# Fitting a minibinder to the surface of RutF

The starting design was a 90-residue minibinder whose three helices and connecting loops lay against a loop-rich face of the target, the FMN reductase (NADH) RutF. All structures and binding outcomes described here were computed, not measured.

Target sequence: MRQSFGARPIAYPLPVLVVGTYDHEGKPNAMLASWGGLCSSDPPAIAVSIRSSRYTYRNLMEKREFTVSIPSEGFITEADFFGITSGTDTDKFATTGLTPIRSTLVDAPFVKEFPVVLECRLTQKVDVGSHVLFIGQIMDVKIDESVLDADGKPVLKKINPLGFDVVNSEYYTMGTVTGKAFSSGKKLLK

Starting binder: MKKQFTDEELDHEIAYYESRLSAYDENGKYIKKPKKVKYVKLSEEQLEKLNEARIKYYEENEEYIREILEENNVSSSELYLQYLKALRAQ

The two are predicted to dock like this:
């Protein structure tokens, strides 16, 4: 028997992403966003949904360049701090001790300590209601060598990213490999 | 010859990139607050024009920018600042 939860923004799984922007004064800012993900392969694109009340919203309405970083589990406290605070009230990098780095490709900062960064150019804004969906073309993906294998491939377990449970307000880590994409379903072909 | 940008538009962008770049060391690490600058007030249409020009610069020069970034310790913002200054000097 199913229970109705009403019309609420409940979906699984949700990522943990950190959006890097410069503010009006050129100061680096970071904001945790869980309502996002890849949305195109050609051009490569990522979407993040952001409340119009957020400092990052204001920054993106003024400039069209940003980063999306993926924090590892070891930075759960700092990532959460980026989500619960506003850049208008707090110097988030001074408080967390994390290092803002100027991207070489886009006019936006990223977090040195986070192993994966997407350097993005904003291409579309879609007003959804309480949120605007910001769609950025991914101009480059840079991945720290410490999370690559010997063949230079990113290793998910080394990246050790976070997921978000929106219902219980909890973070979790990834589980184990349970099958191969584009292959496991072939067992059902006749 | 028709100017793409007014002197005020170029001065605004030059001040913008100089201010932001002043906050970072040679490795791109943030070391201090950007220098405060007095911006000329531009219309919303002018600011949009400047944002479009930044993106067009990327699109028209992407291969060159990526090559230079790989070979030198510079950023695309530093290259754009040099480009803006060259336009201003003409």
């Amino acid at each position: 028997m199913r229970q109705s939860f009403g019309a609420r923004p409940i979906a699984y799984p949700l990522p943990v992403l950190v959006v890097g922007t410069y503010d009006h004064e050129g100061k680096p800012n970071a904001m945790l966003a869980s309502w996002g993900g890849l949305c195109s392969s050609d051009p490569p694109a990522i979407a993040v949904s952001i409340r119009s009340s957020r400092y990052t919203y204001r920054n993106l309405m003024e400039k069209r360049e940003f980063t999306v970083s993926i924090p590892s589990e070891g930075f759960i406290t700092e990532a959460d701090f980026f989500g619960i605070t506003s850049g208008t009230d707090t110097d988030k990098f001074a408080t967390t001790g994390l290092t803002p780095i100027r991207s070489t490709l886009v006019d936006a900062p990223f977090v040195k300590e986070f192993p994966v960064v997407l350097e993005c150019r904003l291409t579309q804004k879609v007003d959804v209601g309480s949120h605007v969906l910001f769609i950025g073309q991914i101009m480059d993906v840079k991945i720290d060598e410490s999370v690559l294998d010997a063949d230079g491939k990113p290793v998910l377990k080394k990246i050790n990213p976070l997921g978000f449970d929106v219902v219980n307000s909890e973070y979790y880590t990834m589980g184990t490999v349970t099958g191969k994409a584009f292959s496991s379903g072939k067992k059902l072909l006749k | 010859m028709k100017k793409q940008f007014t002197d005020e538009e170029l001065d605004h962008e030059i001040a913008y990139y100089e201010s932001r770049l002043s906050a970072y060391d040679e490795n791109g690490k943030y070391i201090k607050k950007p220098k405060k600058v007095k911006y000329v007030k531009l219309s919303e249409e002018q600011l949009e024009k400047l944002n479009e020009a930044r993106i067009k610069y990327y699109e028209e020069n992407e291969e060159y920018i990526r090559e230079i970034l790989e070979e030198n310790n510079v950023s695309s913002s530093e290259l754009y600042l040099q480009y803006l200054k060259a336009l201003r000097a003409q």

The binder's first helix and the long loop after it reached target Tyr22, Gly26, Pro28 and Asp107. Its second helix formed salt bridges with target Arg64, Glu65 and Arg121, while the turn into its third helix followed the target from Arg102 to Leu105.

## The first helix, the long loop and the third helix

The first trial, Tyr16Phe/Tyr30Gln, was predicted to diminish binding greatly. Binder Tyr16 had touched target Lys63 and hydrogen-bonded to Asp107, while binder Tyr30 had rested against target Pro28 and Pro100. The variant could not be placed reliably, so its contacts were unknown, and neither replacement could be blamed alone.

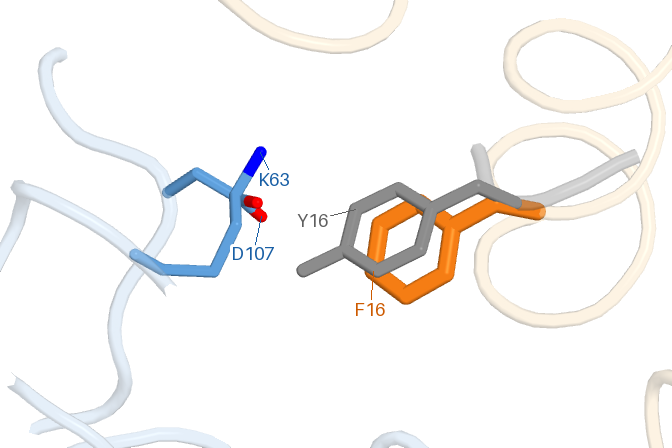
Tyr16Phe overlaid on the earlier design's pose, with the old side chain in gray, the new one in orange, and target Lys63 and Asp107 in blue. Dashes in these pictures mark polar contacts in a single prediction; the text goes by what most predictions agree on, which may be fewer bonds.

Ser76Glu, also made on the starting design, was predicted to diminish binding sharply. At the head of the third helix, the serine had hydrogen-bonded to the backbone of target Thr104 and Leu105. No dependable pose emerged for the glutamate, though its negative charge may have been unwelcome near backbone carbonyls and target Asp107.

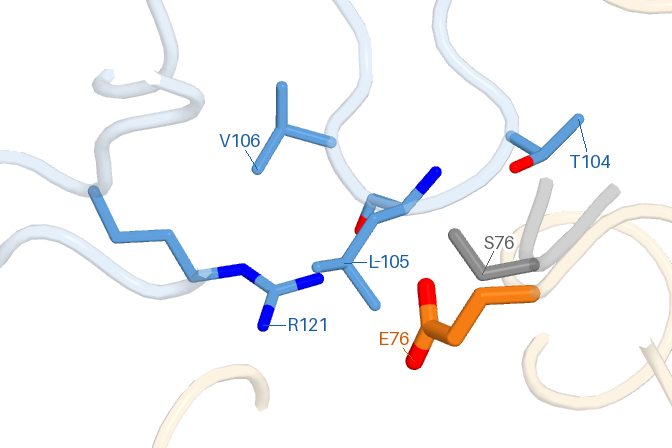
Ser76Glu beside target Thr104, Leu105, Val106 and Arg121.

## Around target Leu105 and Met139

Leu69Ile was predicted to boost binding and became the running best. Both side chains sat against target Thr104 and Leu105, and elsewhere on the second helix binder Ile55 gained a contact with target Arg64. Isoleucine branches closer to the backbone and may have fitted this surface more snugly, but the unchanged partners offered little explanation.

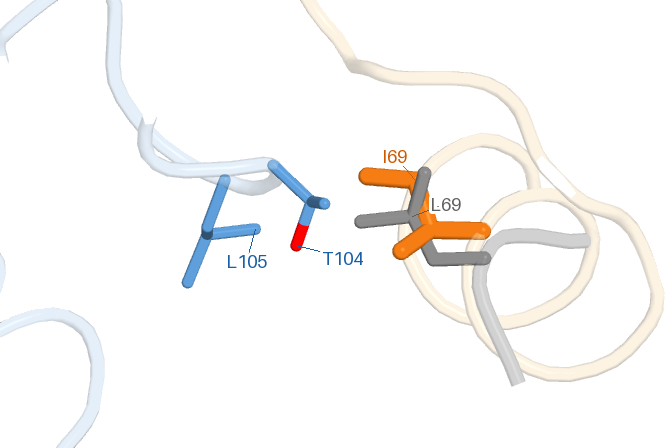
Leu69Ile with target Thr104 and Leu105.

With Glu62Phe, predicted binding diminished greatly. The binder's glutamate had only grazed target Met139, whereas the phenylalanine settled against it. Meanwhile, binder Arg54 lost its packing against target Glu65, as did binder Arg66 against target Leu105. An aromatic ring is usually a good partner for methionine, but here it may have disturbed the rest of the second helix.

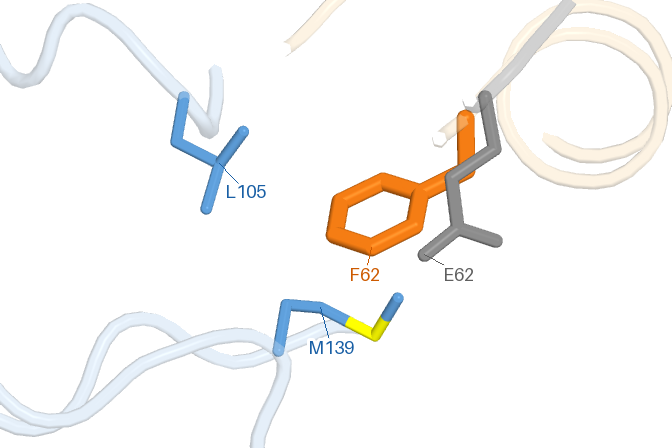
The binder's Glu62Phe near target Leu105 and Met139.

Ser76Ile left predicted binding about the same and was not kept. Isoleucine preserved the backbone hydrogen bond to target Thr104 and spread its contacts across Thr104, Leu105 and Val106. Other interactions came and went, with the salt bridge from binder Glu13 to target Lys63 among the losses. Since a larger side chain was tolerated, size alone probably did not explain the glutamate result at this position.

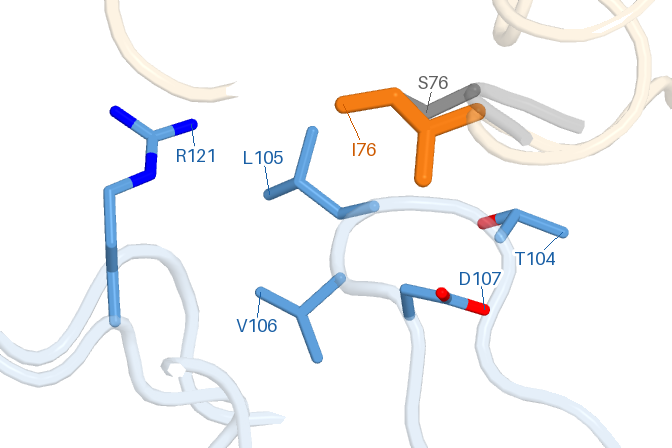
Ser76Ile among target Thr104, Leu105, Val106, Asp107 and Arg121.

## Facing target Lys63, Asp107 and Arg102

Tyr16Phe on its own was predicted to diminish binding. Either ring touched target Lys63, and the tyrosine had no hydrogen bond to Asp107 in this running best, so a broken bond was not an evident cause. The losses lay elsewhere, between binder Pro34 and target Lys27 and between binder Asn51 and target Arg64. Removing the hydroxyl may have subtly changed how the binder sat.

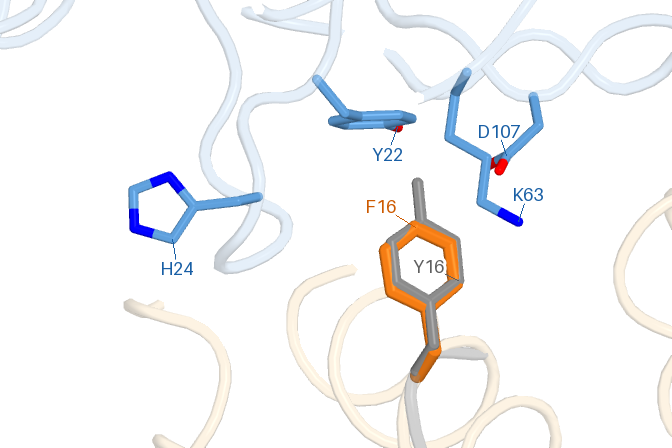
Tyr16Phe with target Tyr22, His24, Lys63 and Asp107.

Ser75Asp was predicted to boost binding greatly and was carried forward. In the loop before the third helix, serine had hydrogen-bonded to target Arg102 and touched Thr104. Aspartate instead lay against Arg102 and formed a salt bridge with it, suggesting that a full negative charge suited the arginine better than a neutral hydroxyl. Binder Tyr16 also gained contacts with target His24, Glu25 and Gly26, although binder Leu21 no longer touched target Arg102.

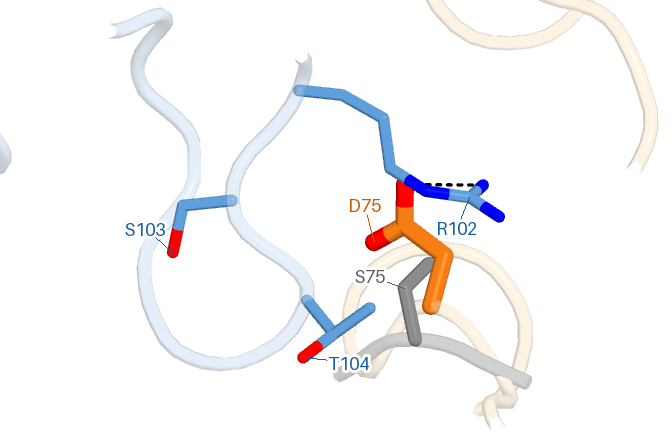
Ser75Asp beside target Arg102, Ser103 and Thr104.

The pair Arg20Leu/Val37Gln was predicted to diminish binding severely. On the first helix, leucine kept the arginine's contacts with target Tyr22 and Gly26 and added Arg102, but could not replace its salt bridge to Asp107. Binder Val37 had merely brushed target Glu25, and glutamine found no lasting partner. The missing salt bridge was the likelier cause, though neither replacement was tested separately.

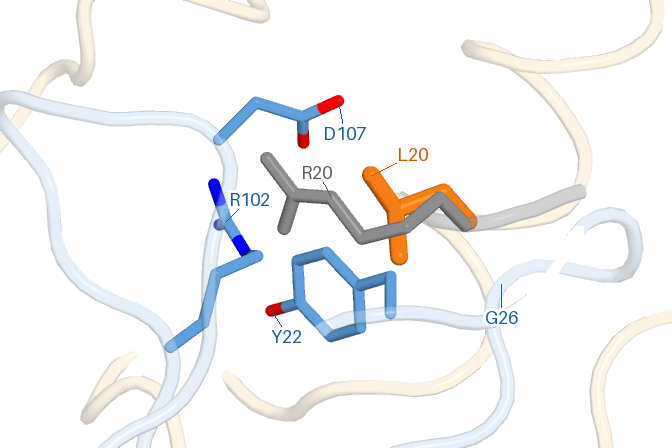
Arg20Leu with target Tyr22, Gly26, Arg102 and Asp107.

Predicted binding diminished with Ser19Lys/Asn51Gln. Binder Ser19 had hydrogen-bonded to the backbone of target Glu25, which lysine scarcely reached. On the second helix, the longer glutamine moved a hydrogen bond from the backbone of target Glu62 to that of Arg64. Binder Pro34 also lost its hold on target Glu25, Gly26 and Lys27. Short polar side chains may have matched these distances better, but the two effects could not be separated.

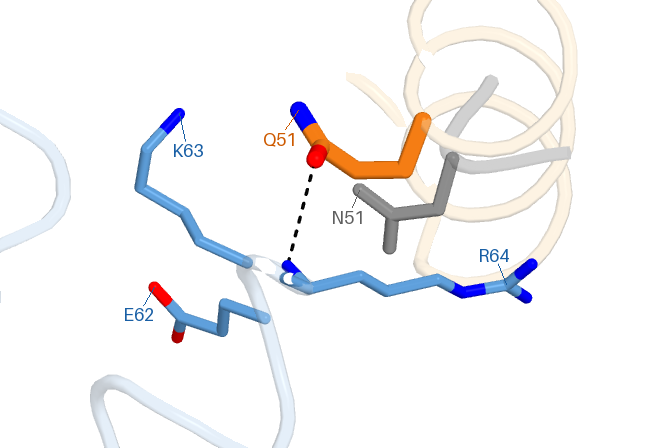
Asn51Gln alongside target Glu62, Lys63 and Arg64.

Asp75Thr was predicted to diminish binding by a wide margin. Threonine still touched target Arg102 and also reached Thr104, but the salt bridge was gone, as was the hydrogen bond from binder Tyr16 to target Asp107. Simply touching the arginine seemed a poor substitute for pairing with its charge.

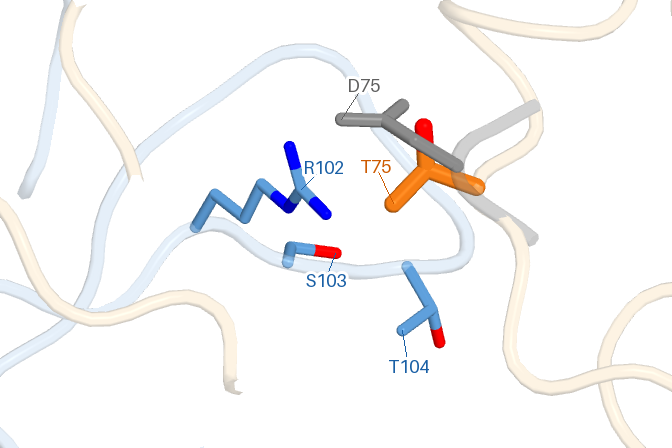
Asp75Thr with target Arg102, Ser103 and Thr104.

## The long loop and the second helix

Lys35Glu made no appreciable difference to predicted binding, and the running best stayed as it was. The lysine, in the binder's long loop, had only skimmed target Glu25, and the glutamate made no consistent contact. The position was probably too peripheral for even a charge reversal to matter.

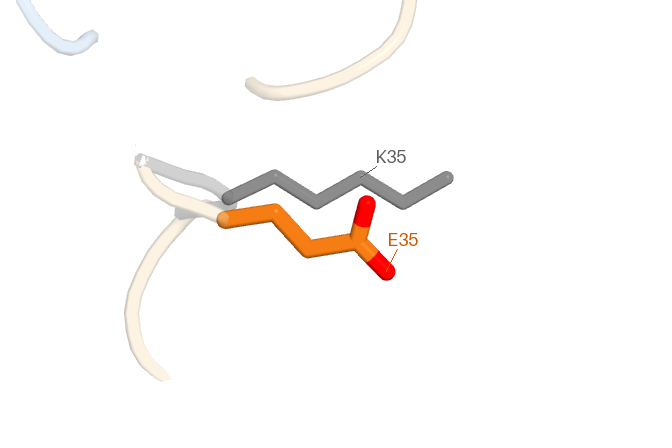
Lys35Glu, with no target residue near enough to be drawn.

Pro34Tyr/Tyr58Phe was predicted to boost binding, and both replacements entered the running best. Binder Pro34 had covered target Glu25, Gly26 and Lys27, whereas tyrosine lay along Gly26, Lys27 and Pro28, a plausible resting place for a flat ring. On the second helix, Phe58 kept the hydrophobic contacts with target Leu105 and Met139 but gave up Arg121. Salt bridges appeared from binder Glu13 and Lys32 to target Lys63 and Asp91, respectively, while binder Gly28 lost its backbone hydrogen bond to target Arg102. The gain could have come from either replacement or both.

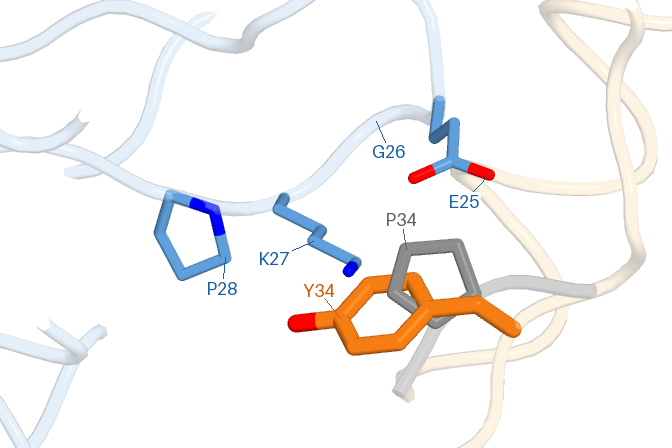
Pro34Tyr beside target Glu25, Gly26, Lys27 and Pro28.

## The first helix and the turn into the third

Tyr16Glu was predicted to diminish binding steeply. Glutamate formed a salt bridge with target Lys63, but surrendered the ring's packing against His24, Lys63 and Asp107, along with the hydrogen bond to Asp107. Binder Arg20 also came close to the like charge of target Lys63. The new ion pair apparently could not make up for what the tyrosine had supplied.

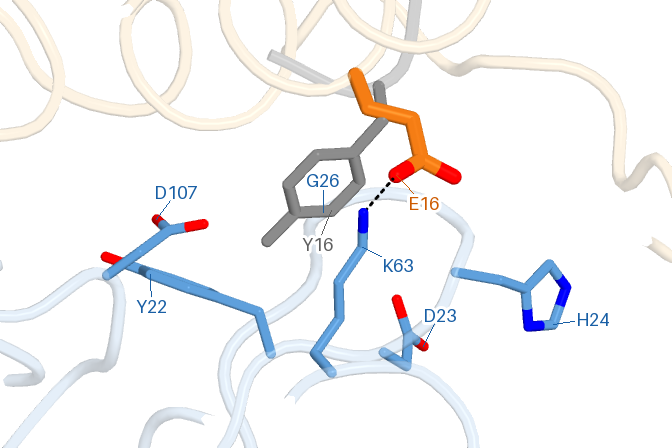
Tyr16Glu among target Tyr22, Asp23, His24, Gly26, Lys63 and Asp107.

Asp75Ser, a return to the starting residue, greatly diminished predicted binding. In this running best the aspartate lay against target Arg102, though without a clear salt bridge, and serine touched Thr104 instead. Binder Tyr16 also lost its contact and hydrogen bond with target Asp107. Attraction to the arginine may have helped to seat more of the binder than this loop alone.

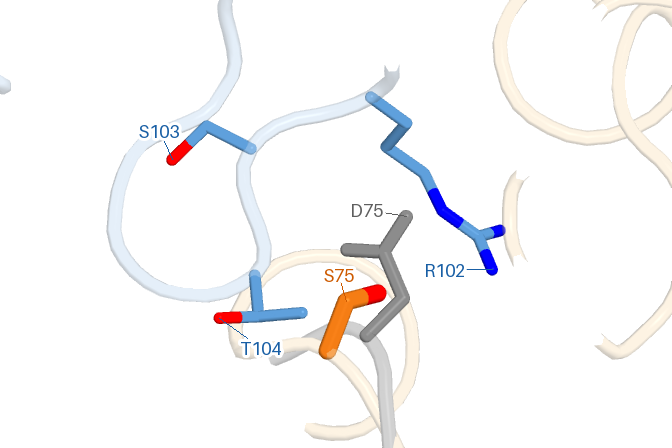
Asp75Ser near target Arg102, Ser103 and Thr104.

For Asp75Asn, the prediction was again greatly diminished binding. Asparagine exchanged target Arg102 for Thr104, and binder Tyr16 once more let go of target Asp107. Because asparagine has nearly the shape of aspartate but no charge, this comparison was the strongest sign that charge was what mattered here.

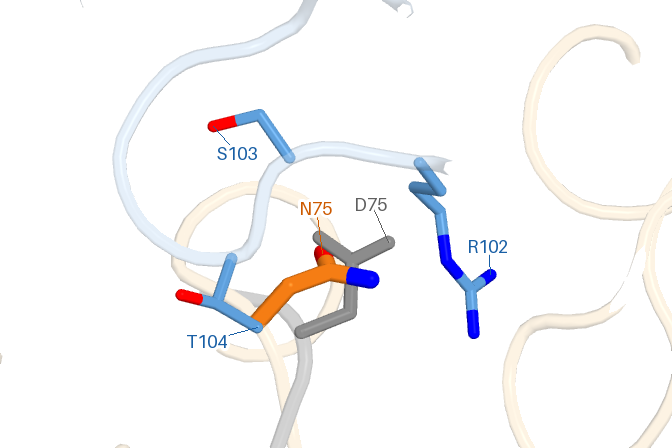
Asp75Asn alongside target Arg102, Ser103 and Thr104.

Together, Tyr16Phe/Asp75Ser were predicted to diminish binding heavily. Phenylalanine touched target His24 and Glu25 but left Lys63 and Asp107, and serine met target Thr104 in place of Arg102. Each replacement had been unfavorable alone, and nothing suggested that one compensated for the other.

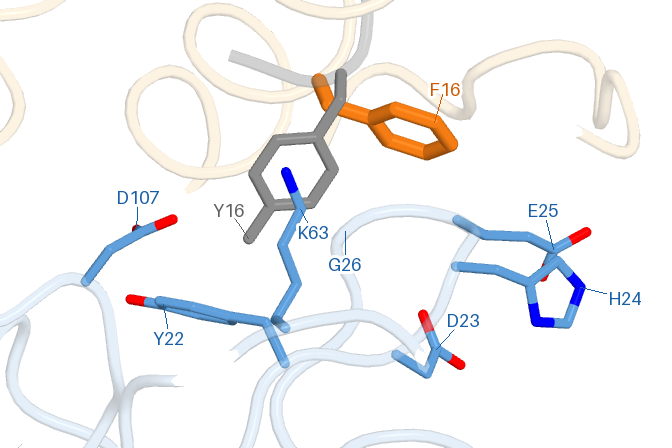
Tyr16Phe with nearby target residues, including His24, Glu25, Lys63 and Asp107.

## The whole interface

The best design of the series carried Pro34Tyr/Tyr58Phe/Leu69Ile/Ser75Asp, a combination predicted to boost binding greatly over the start.

Final binder: MKKQFTDEELDHEIAYYESRLSAYDENGKYIKKYKKVKYVKLSEEQLEKLNEARIKYFEENEEYIREIIEENNVDSSELYLQYLKALRAQ

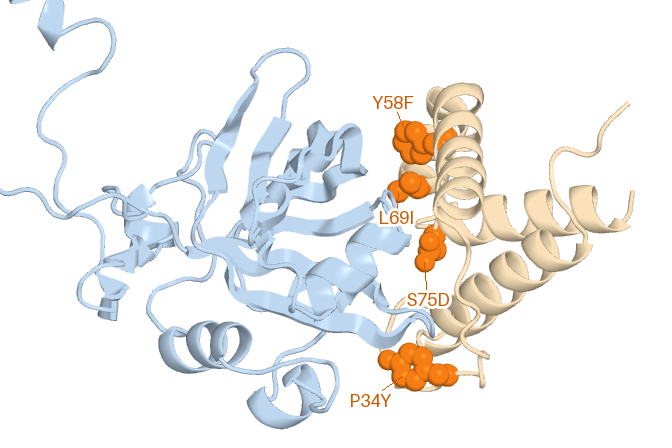
The final complex, with the target in pale blue, the binder in pale orange and the side chains that differ from the start as orange spheres.

Above all, the predictions favored aspartate at binder position 75, facing target Arg102, where neutral serine, threonine and asparagine all fell far short. At binder position 16 they favored tyrosine, whose ring could lie against target His24 and Lys63 while its hydroxyl reached Asp107. Against target Thr104 and Leu105, they preferred isoleucine to leucine at binder position 69.

Other preferences rested on paired replacements and were less certain. The favored designs had binder Tyr34 along the target's Gly26 to Pro28 stretch and binder Phe58 against target Leu105 and Met139. They also retained binder Arg20 opposite target Asp107, binder Tyr30 against the target's prolines, and the binder's short polar Ser19 and Asn51 within reach of the target backbone.

The predictions tolerated glutamate at binder position 35 and isoleucine at 76, but argued against glutamate at 16 or 76 and phenylalanine at 16 or 62. On this surface, they favored matching the target's charges while keeping the existing ring contacts, and avoiding a new contact that came at the expense of established ones.